A leucine near the end of a helix, flanked by arginines, is the landmark of this site on a putative Se/S carrier protein-like domain-containing protein from Clostridia. The binder is a nanobody, and each trial edits the parent, meaning the best design so far. All structures and binding effects here are computed predictions, not laboratory measurements.

Target: MTILAVFRSRAQCMDYAGRLYKYGVAAQTVSAPKEAHIGCGLCVRFDSAAFVRAQAVLRLGRYSAFKGFYKMEYRNGRPVVAPYSAVYGG

Starting nanobody: QVQLVESGGGVVQPGRSLRLSCAASGSISRIFGMGWYRQAPGKQRELVASIFIRYGYTNYADSVKGRFTISRDNSKNTMYLQMNSLKPEDTAVYYCYAVSLDDDDDNSLGADEYWGQGTQVTVSS

A model of the two together, with the target as the first chain:
Amino acid sequence: MTILAVFRSRAQCMDYAGRLYKYGVAAQTVSAPKEAHIGCGLCVRFDSAAFVRAQAVLRLGRYSAFKGFYKMEYRNGRPVVAPYSAVYGG
Amino acid sequence: QVQLVESGGGVVQPGRSLRLSCAASGSISRIFGMGWYRQAPGKQRELVASIFIRYGYTNYADSVKGRFTISRDNSKNTMYLQMNSLKPEDTAVYYCYAVSLDDDDDNSLGADEYWGQGTQVTVSS
């Protein structure tokens, strides 16, 4: 399952992706999918297996432009995006 | 497994200083980040300060910048929070926090989180 971490700052998005790489998480910076209806934003995309590690890096880094974690799935070949949290999961 | 033991809390007057310590023991070589959280009565736990072990980056909550300093002594495996110019709003239970790479042989993309028991800091006249 693919997770997106959404930012309103390109600089913070790129910094977060770089720190994830330093701690063993394969991550890419991408534009937010239009199907997500989350407006303009840059995202860091990574696999859900790394979510606990990715969340810890986010919390310790104190990213002020962070908007949230989202899950992305495909239905009929189109991306579907919804809020994601281990606390709110399901 | 990692154990975290906090010390240094107490009751002090406004404007005074305290130094919190967090001793880490056990499987500490895989810790990649540590920090201090605090929780005041009726409030959510909030990150006050953090440090990344390998690269040394530090981060602070806006409310404590310039007054608090996080540091670490690698030789003693101890993290410190120097708290200067204390205010009544700093009254809280302070928790040491650590995060380590997990030991999963096949998928080491997880993390293990550890919390101390907390130490009370009370700032009042």

Numbering runs sequentially along each chain, without an antibody numbering scheme.

Problem: What does A111Y do in the nanobody's CDR3?

Solution: It is predicted to impair binding, and the model cannot place the variant confidently. A111 only grazes the target's V52 and R53, so there may be too little room for a tyrosine ring.

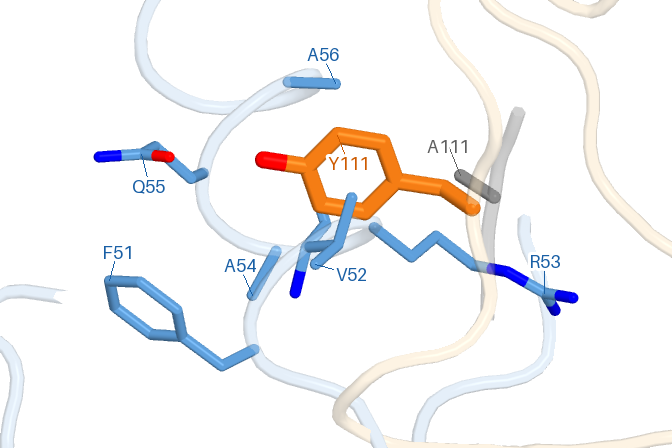
A111Y overlaid on the parent's pose near target V52 and R53, with the old side chain gray, the new one orange and target residues blue. Throughout, dashed lines are the polar contacts of just the one model drawn; only those that persist from model to model count as bonds in the text.

Problem: How do F32Q in CDR1 and S50T in CDR2 fare together?

Solution: The pair is predicted to impair binding severely, leaving no reliable pose. In the parent, F32 rests against target Y23, R53 and V57, while S50 touches target L60 and hydrogen-bonds to its backbone. Glutamine gives up the ring and threonine adds a branch, but their effects cannot be separated.

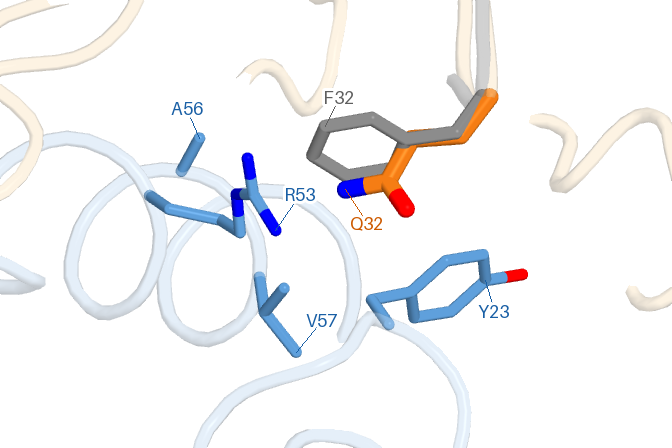
F32Q overlaid on the parent's pose beside target Y23, R53 and V57.

Problem: What happens with F52P in CDR2?

Solution: This edit is predicted to impair binding greatly, and the pose becomes uncertain. F52 spans the target's R19, Y23, V57, L60 and G61. Proline probably cannot cover that surface and may also distort the loop.

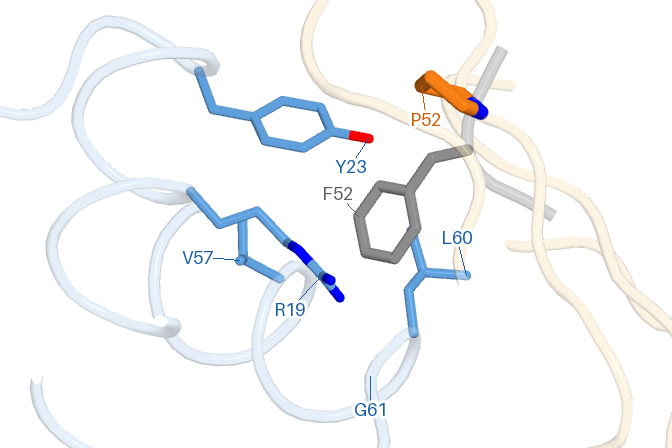
F52P among target R19, Y23, V57, L60 and G61.

Problem: What about S50F in CDR2?

Solution: It too is predicted to impair binding sharply, with no dependable pose. Phenylalanine lacks the hydroxyl that serine offers the backbone of target L60, and its bulk likely crowds this close contact.

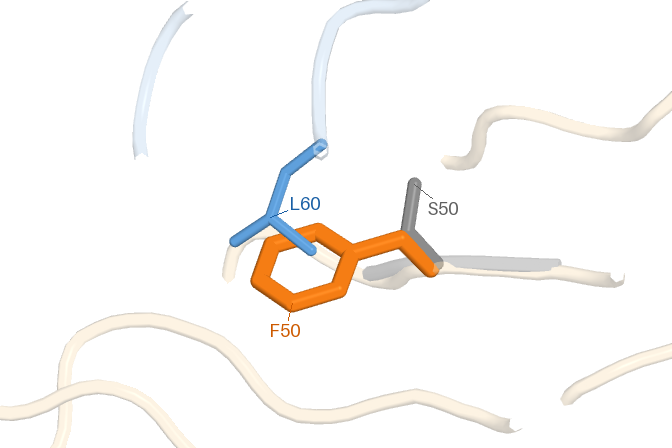
S50F overlaid on the parent's pose next to target L60.

Problem: How does N59L, also in CDR2, affect the design?

Solution: The substitution is predicted to impair binding heavily, and no convincing pose emerges. N59 hydrogen-bonds to the backbone of target L60 and lies against G61 and R62. Leucine is similar in size but has no amide, which suggests that the hydrogen bond matters.

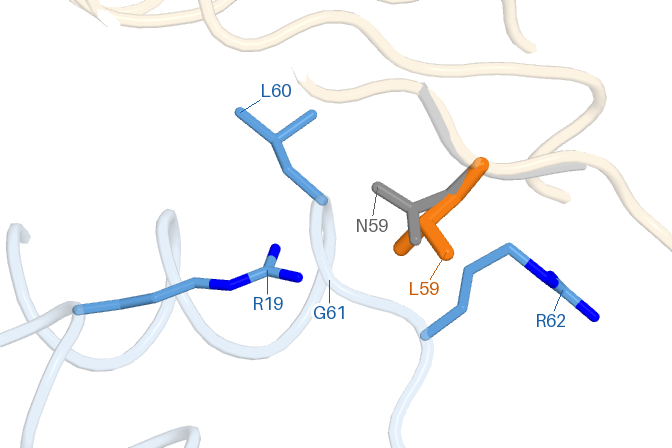
N59L overlaid on the parent's pose near target L60, G61 and R62.

Problem: And N59F at the same position?

Solution: Again the edit is predicted to impair binding greatly, with the placement unresolved. A ring offers more surface to target G61 and R62, but it cannot replace the amide's bond to the L60 backbone.

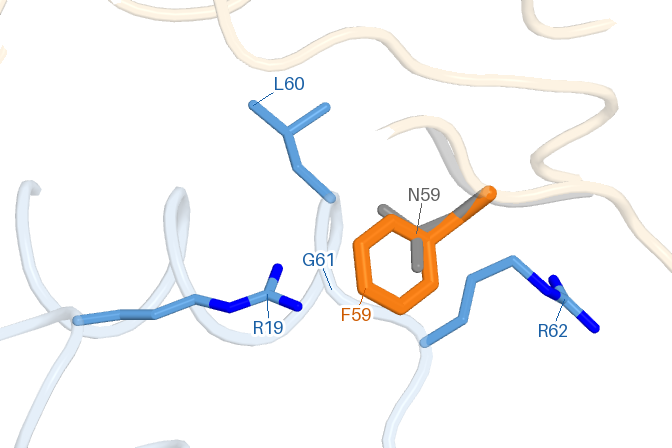
N59F overlaid on the parent's pose near target L60, G61 and R62.

Problem: What does D102A do in CDR3?

Solution: It is predicted to improve binding, and the variant becomes the parent. Both aspartate and alanine barely reach target R53, so the contacts do not explain the gain. Removing one charge from a run of aspartates might ease repulsion within the loop.

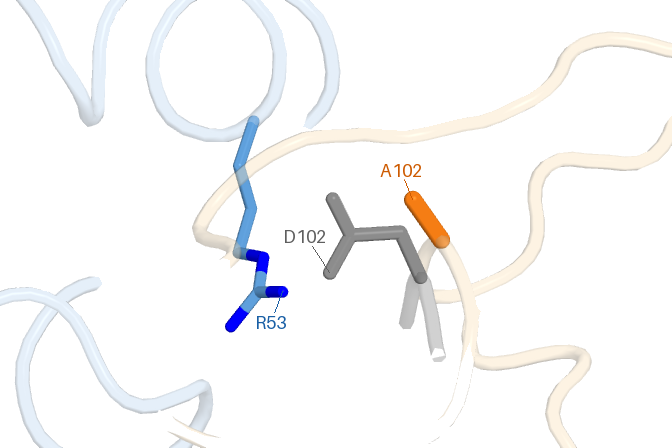
D102A near target R53.

Problem: How does F32R fare in CDR1?

Solution: Arginine is predicted to impair binding badly, and the model settles on no clear pose. The edit removes the ring that lies on target Y23, R53 and V57. A positive charge beside R53 probably adds to the cost.

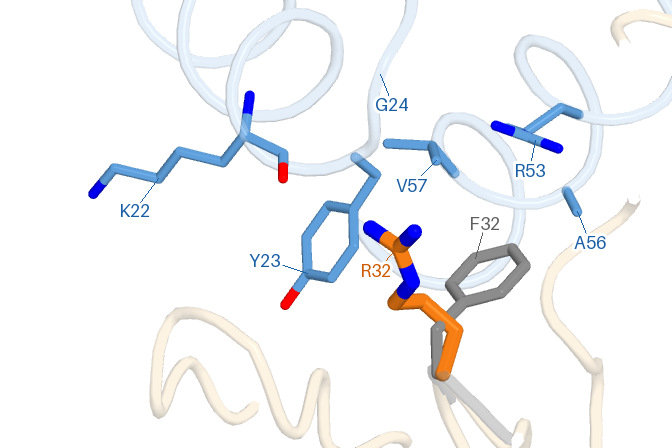
F32R overlaid on the parent's pose beside target Y23, R53 and V57.

Problem: What follows from N59I in CDR2?

Solution: It is predicted to impair binding severely, again without a trustworthy pose. Like leucine and phenylalanine, isoleucine has no side-chain group to bond with the backbone of target L60. That shared lack is the simplest reading of these losses.

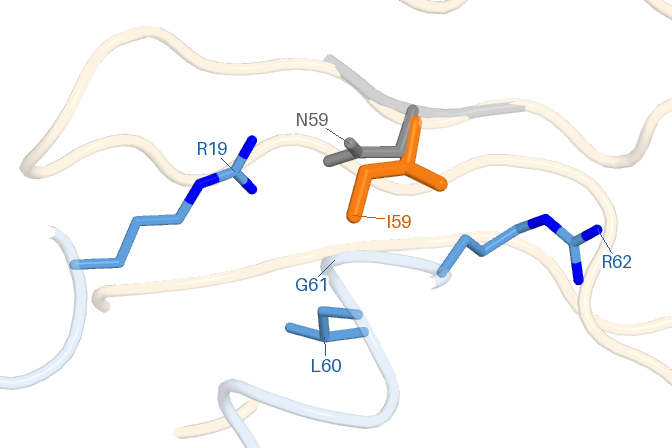
N59I overlaid on the parent's pose near target L60, G61 and R62.

Problem: What happens with F32W in CDR1?

Solution: Predicted binding stays about the same, so the parent is kept. Tryptophan preserves the contacts with target Y23, R53 and V57 and adds A56. Elsewhere, binder Y57 gains contact with target Y23, while binder L101 loses R53. Position 32 seems to suit an aromatic ring, with no clear reward for a larger one.

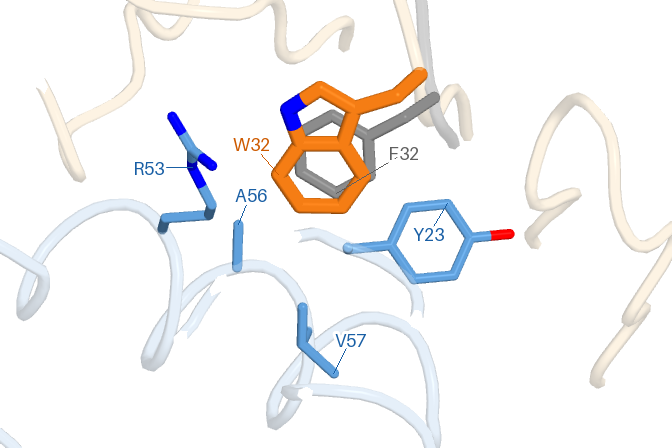
F32W against target Y23, R53, A56 and V57.

Problem: What is the effect of Y55D in CDR2?

Solution: The edit is predicted to improve binding and is carried forward. Tyrosine lay against target K22 and Y23, whereas aspartate forms salt bridges with R19 and K22. Binder Y57 loses its hydrogen bond and packing with K22, and binder A111 settles against target V52. Pairing with two positive side chains on the same helix plausibly outweighs the lost contacts.

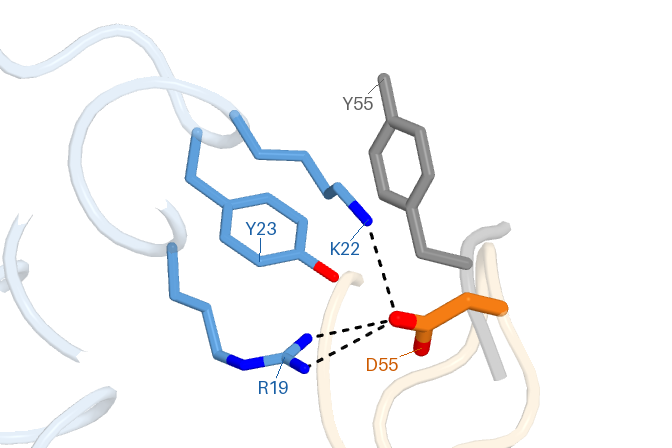
Y55D beside target R19, K22 and Y23.

Problem: How do M34L in CDR1 and S50D in CDR2 work together?

Solution: They are predicted to impair binding substantially, and the pose shifts. M34 brushed target L60, but leucine makes no steady contact. D50 loses serine's hydrogen bond and packing with L60 and only skims target R59. Binder F32 trades target V57 for A56, binder L47 loses L60, and binder F52 loses G61. Aspartate is a poor partner for a backbone carbonyl, which may contribute, though neither edit is tested alone.

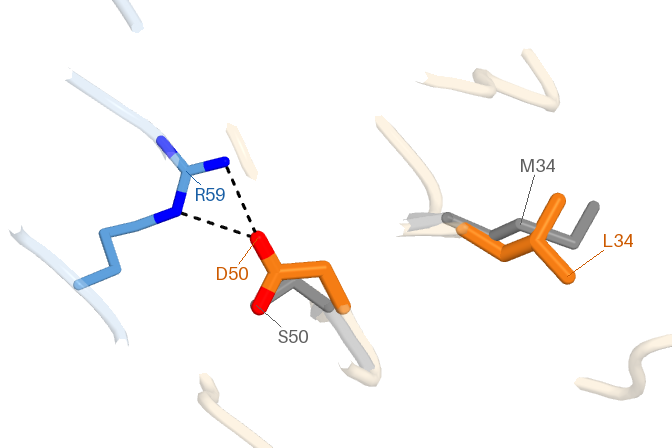
S50D and M34L, with target R59 drawn and the parent overlaid on the new pose.

Problem: What do R54M and Y57R do in CDR2?

Solution: Together they are predicted to improve binding, giving a new parent. R54 hardly touches target K22 and Y23 in the previous parent, while methionine packs against both without bringing a positive charge near the lysine. Binder Y57 lay on target R19, and its replacement forms a salt bridge with target D15, though it sits close to R19's like charge. Either edit, or both, could account for the gain.

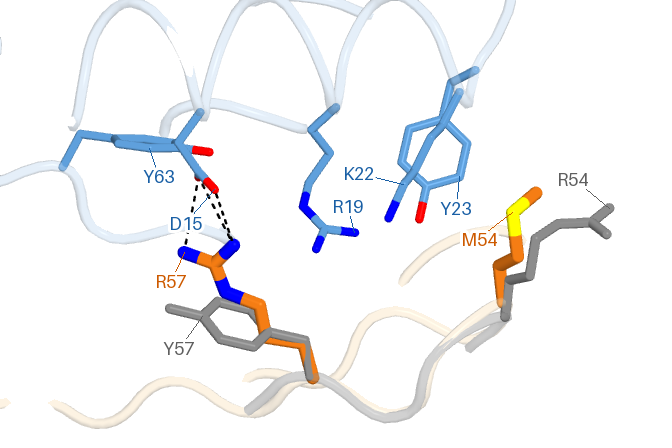
R54M and Y57R near target D15, R19, K22 and Y23.

Problem: How does the CDR3 pair L109I and G110F fare?

Solution: The combination is predicted to impair binding greatly. Position 109 still packs against target A49 and A50, and both positions keep their backbone hydrogen bonds to R53. Binder M54 loses contact with target K22, but that hardly explains so large a drop.

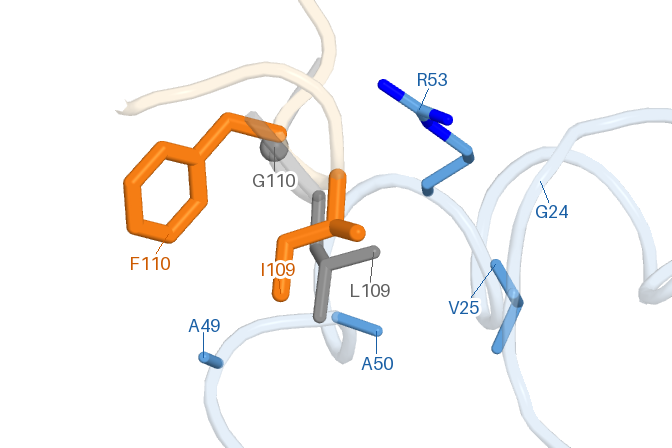
L109I and G110F near target A49, A50 and R53.

Problem: What does V99L do in CDR3?

Solution: It leaves predicted binding essentially unchanged, and the parent stays. Leucine keeps valine's contact with target A56 and also reaches L60. Binder L109 gains target V25 and swaps its packing on A49 for a backbone hydrogen bond. However, binder F32 and S108 lose their contacts with target R53, and binder R30 brings a like charge near it. The gains and losses appear to cancel.

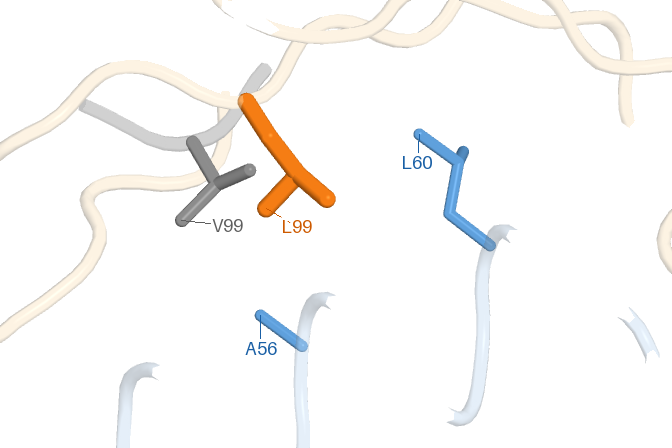
V99L beside target A56 and L60.

Problem: What does G110F do on its own in CDR3?

Solution: It is predicted to impair binding, though less than when paired with L109I, suggesting that isoleucine added a cost there. The backbone hydrogen bond to target R53 survives, so the contacts offer no explanation. Glycine may permit a loop shape that phenylalanine strains.

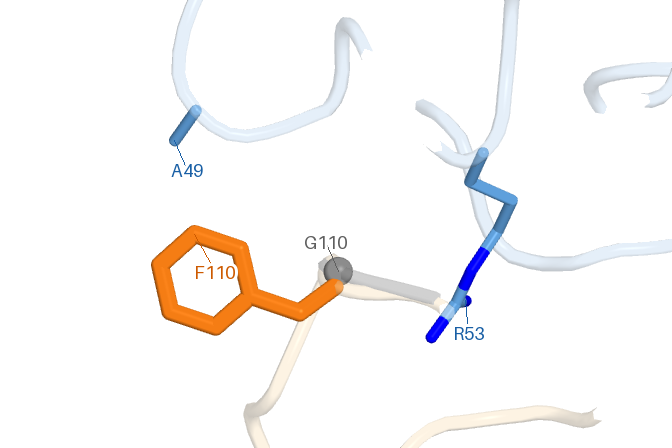
G110F near target A49 and R53.

The best design overall carries D102A, Y55D, R54M and Y57R. It is predicted to bind far better than the starting nanobody, with moderate confidence in the modelled interface.

Final nanobody: QVQLVESGGGVVQPGRSLRLSCAASGSISRIFGMGWYRQAPGKQRELVASIFIMDGRTNYADSVKGRFTISRDNSKNTMYLQMNSLKPEDTAVYYCYAVSLADDDDNSLGADEYWGQGTQVTVSS

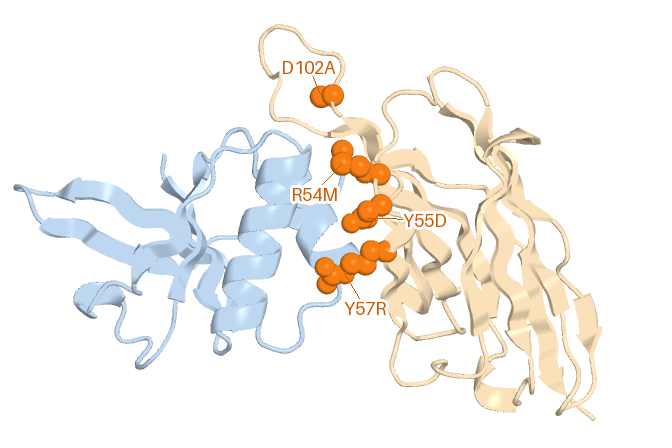
The final complex, with the target pale blue, the binder pale orange and the side chains that differ from the start shown as orange spheres.

For this target, the predictions favor aromatic rings at binder positions 32 and 52, covering the target's Y23 and V57. Around target L60, they favor small polar side chains, S50 and N59, that hydrogen-bond to its backbone. Along the helix bearing target D15, R19 and K22, they favor an acid at binder position 55 and, as a pair, methionine at 54 and arginine at 57. In CDR3, they favor alanine over aspartate at 102, accept valine or leucine at 99, and keep L109, G110 and A111 where the loop's backbone bonds to target R53. The changes they disfavor are removing the ring at 32 or 52, placing hydrophobic side chains at 59, and adding bulky rings at 50, 110 or 111.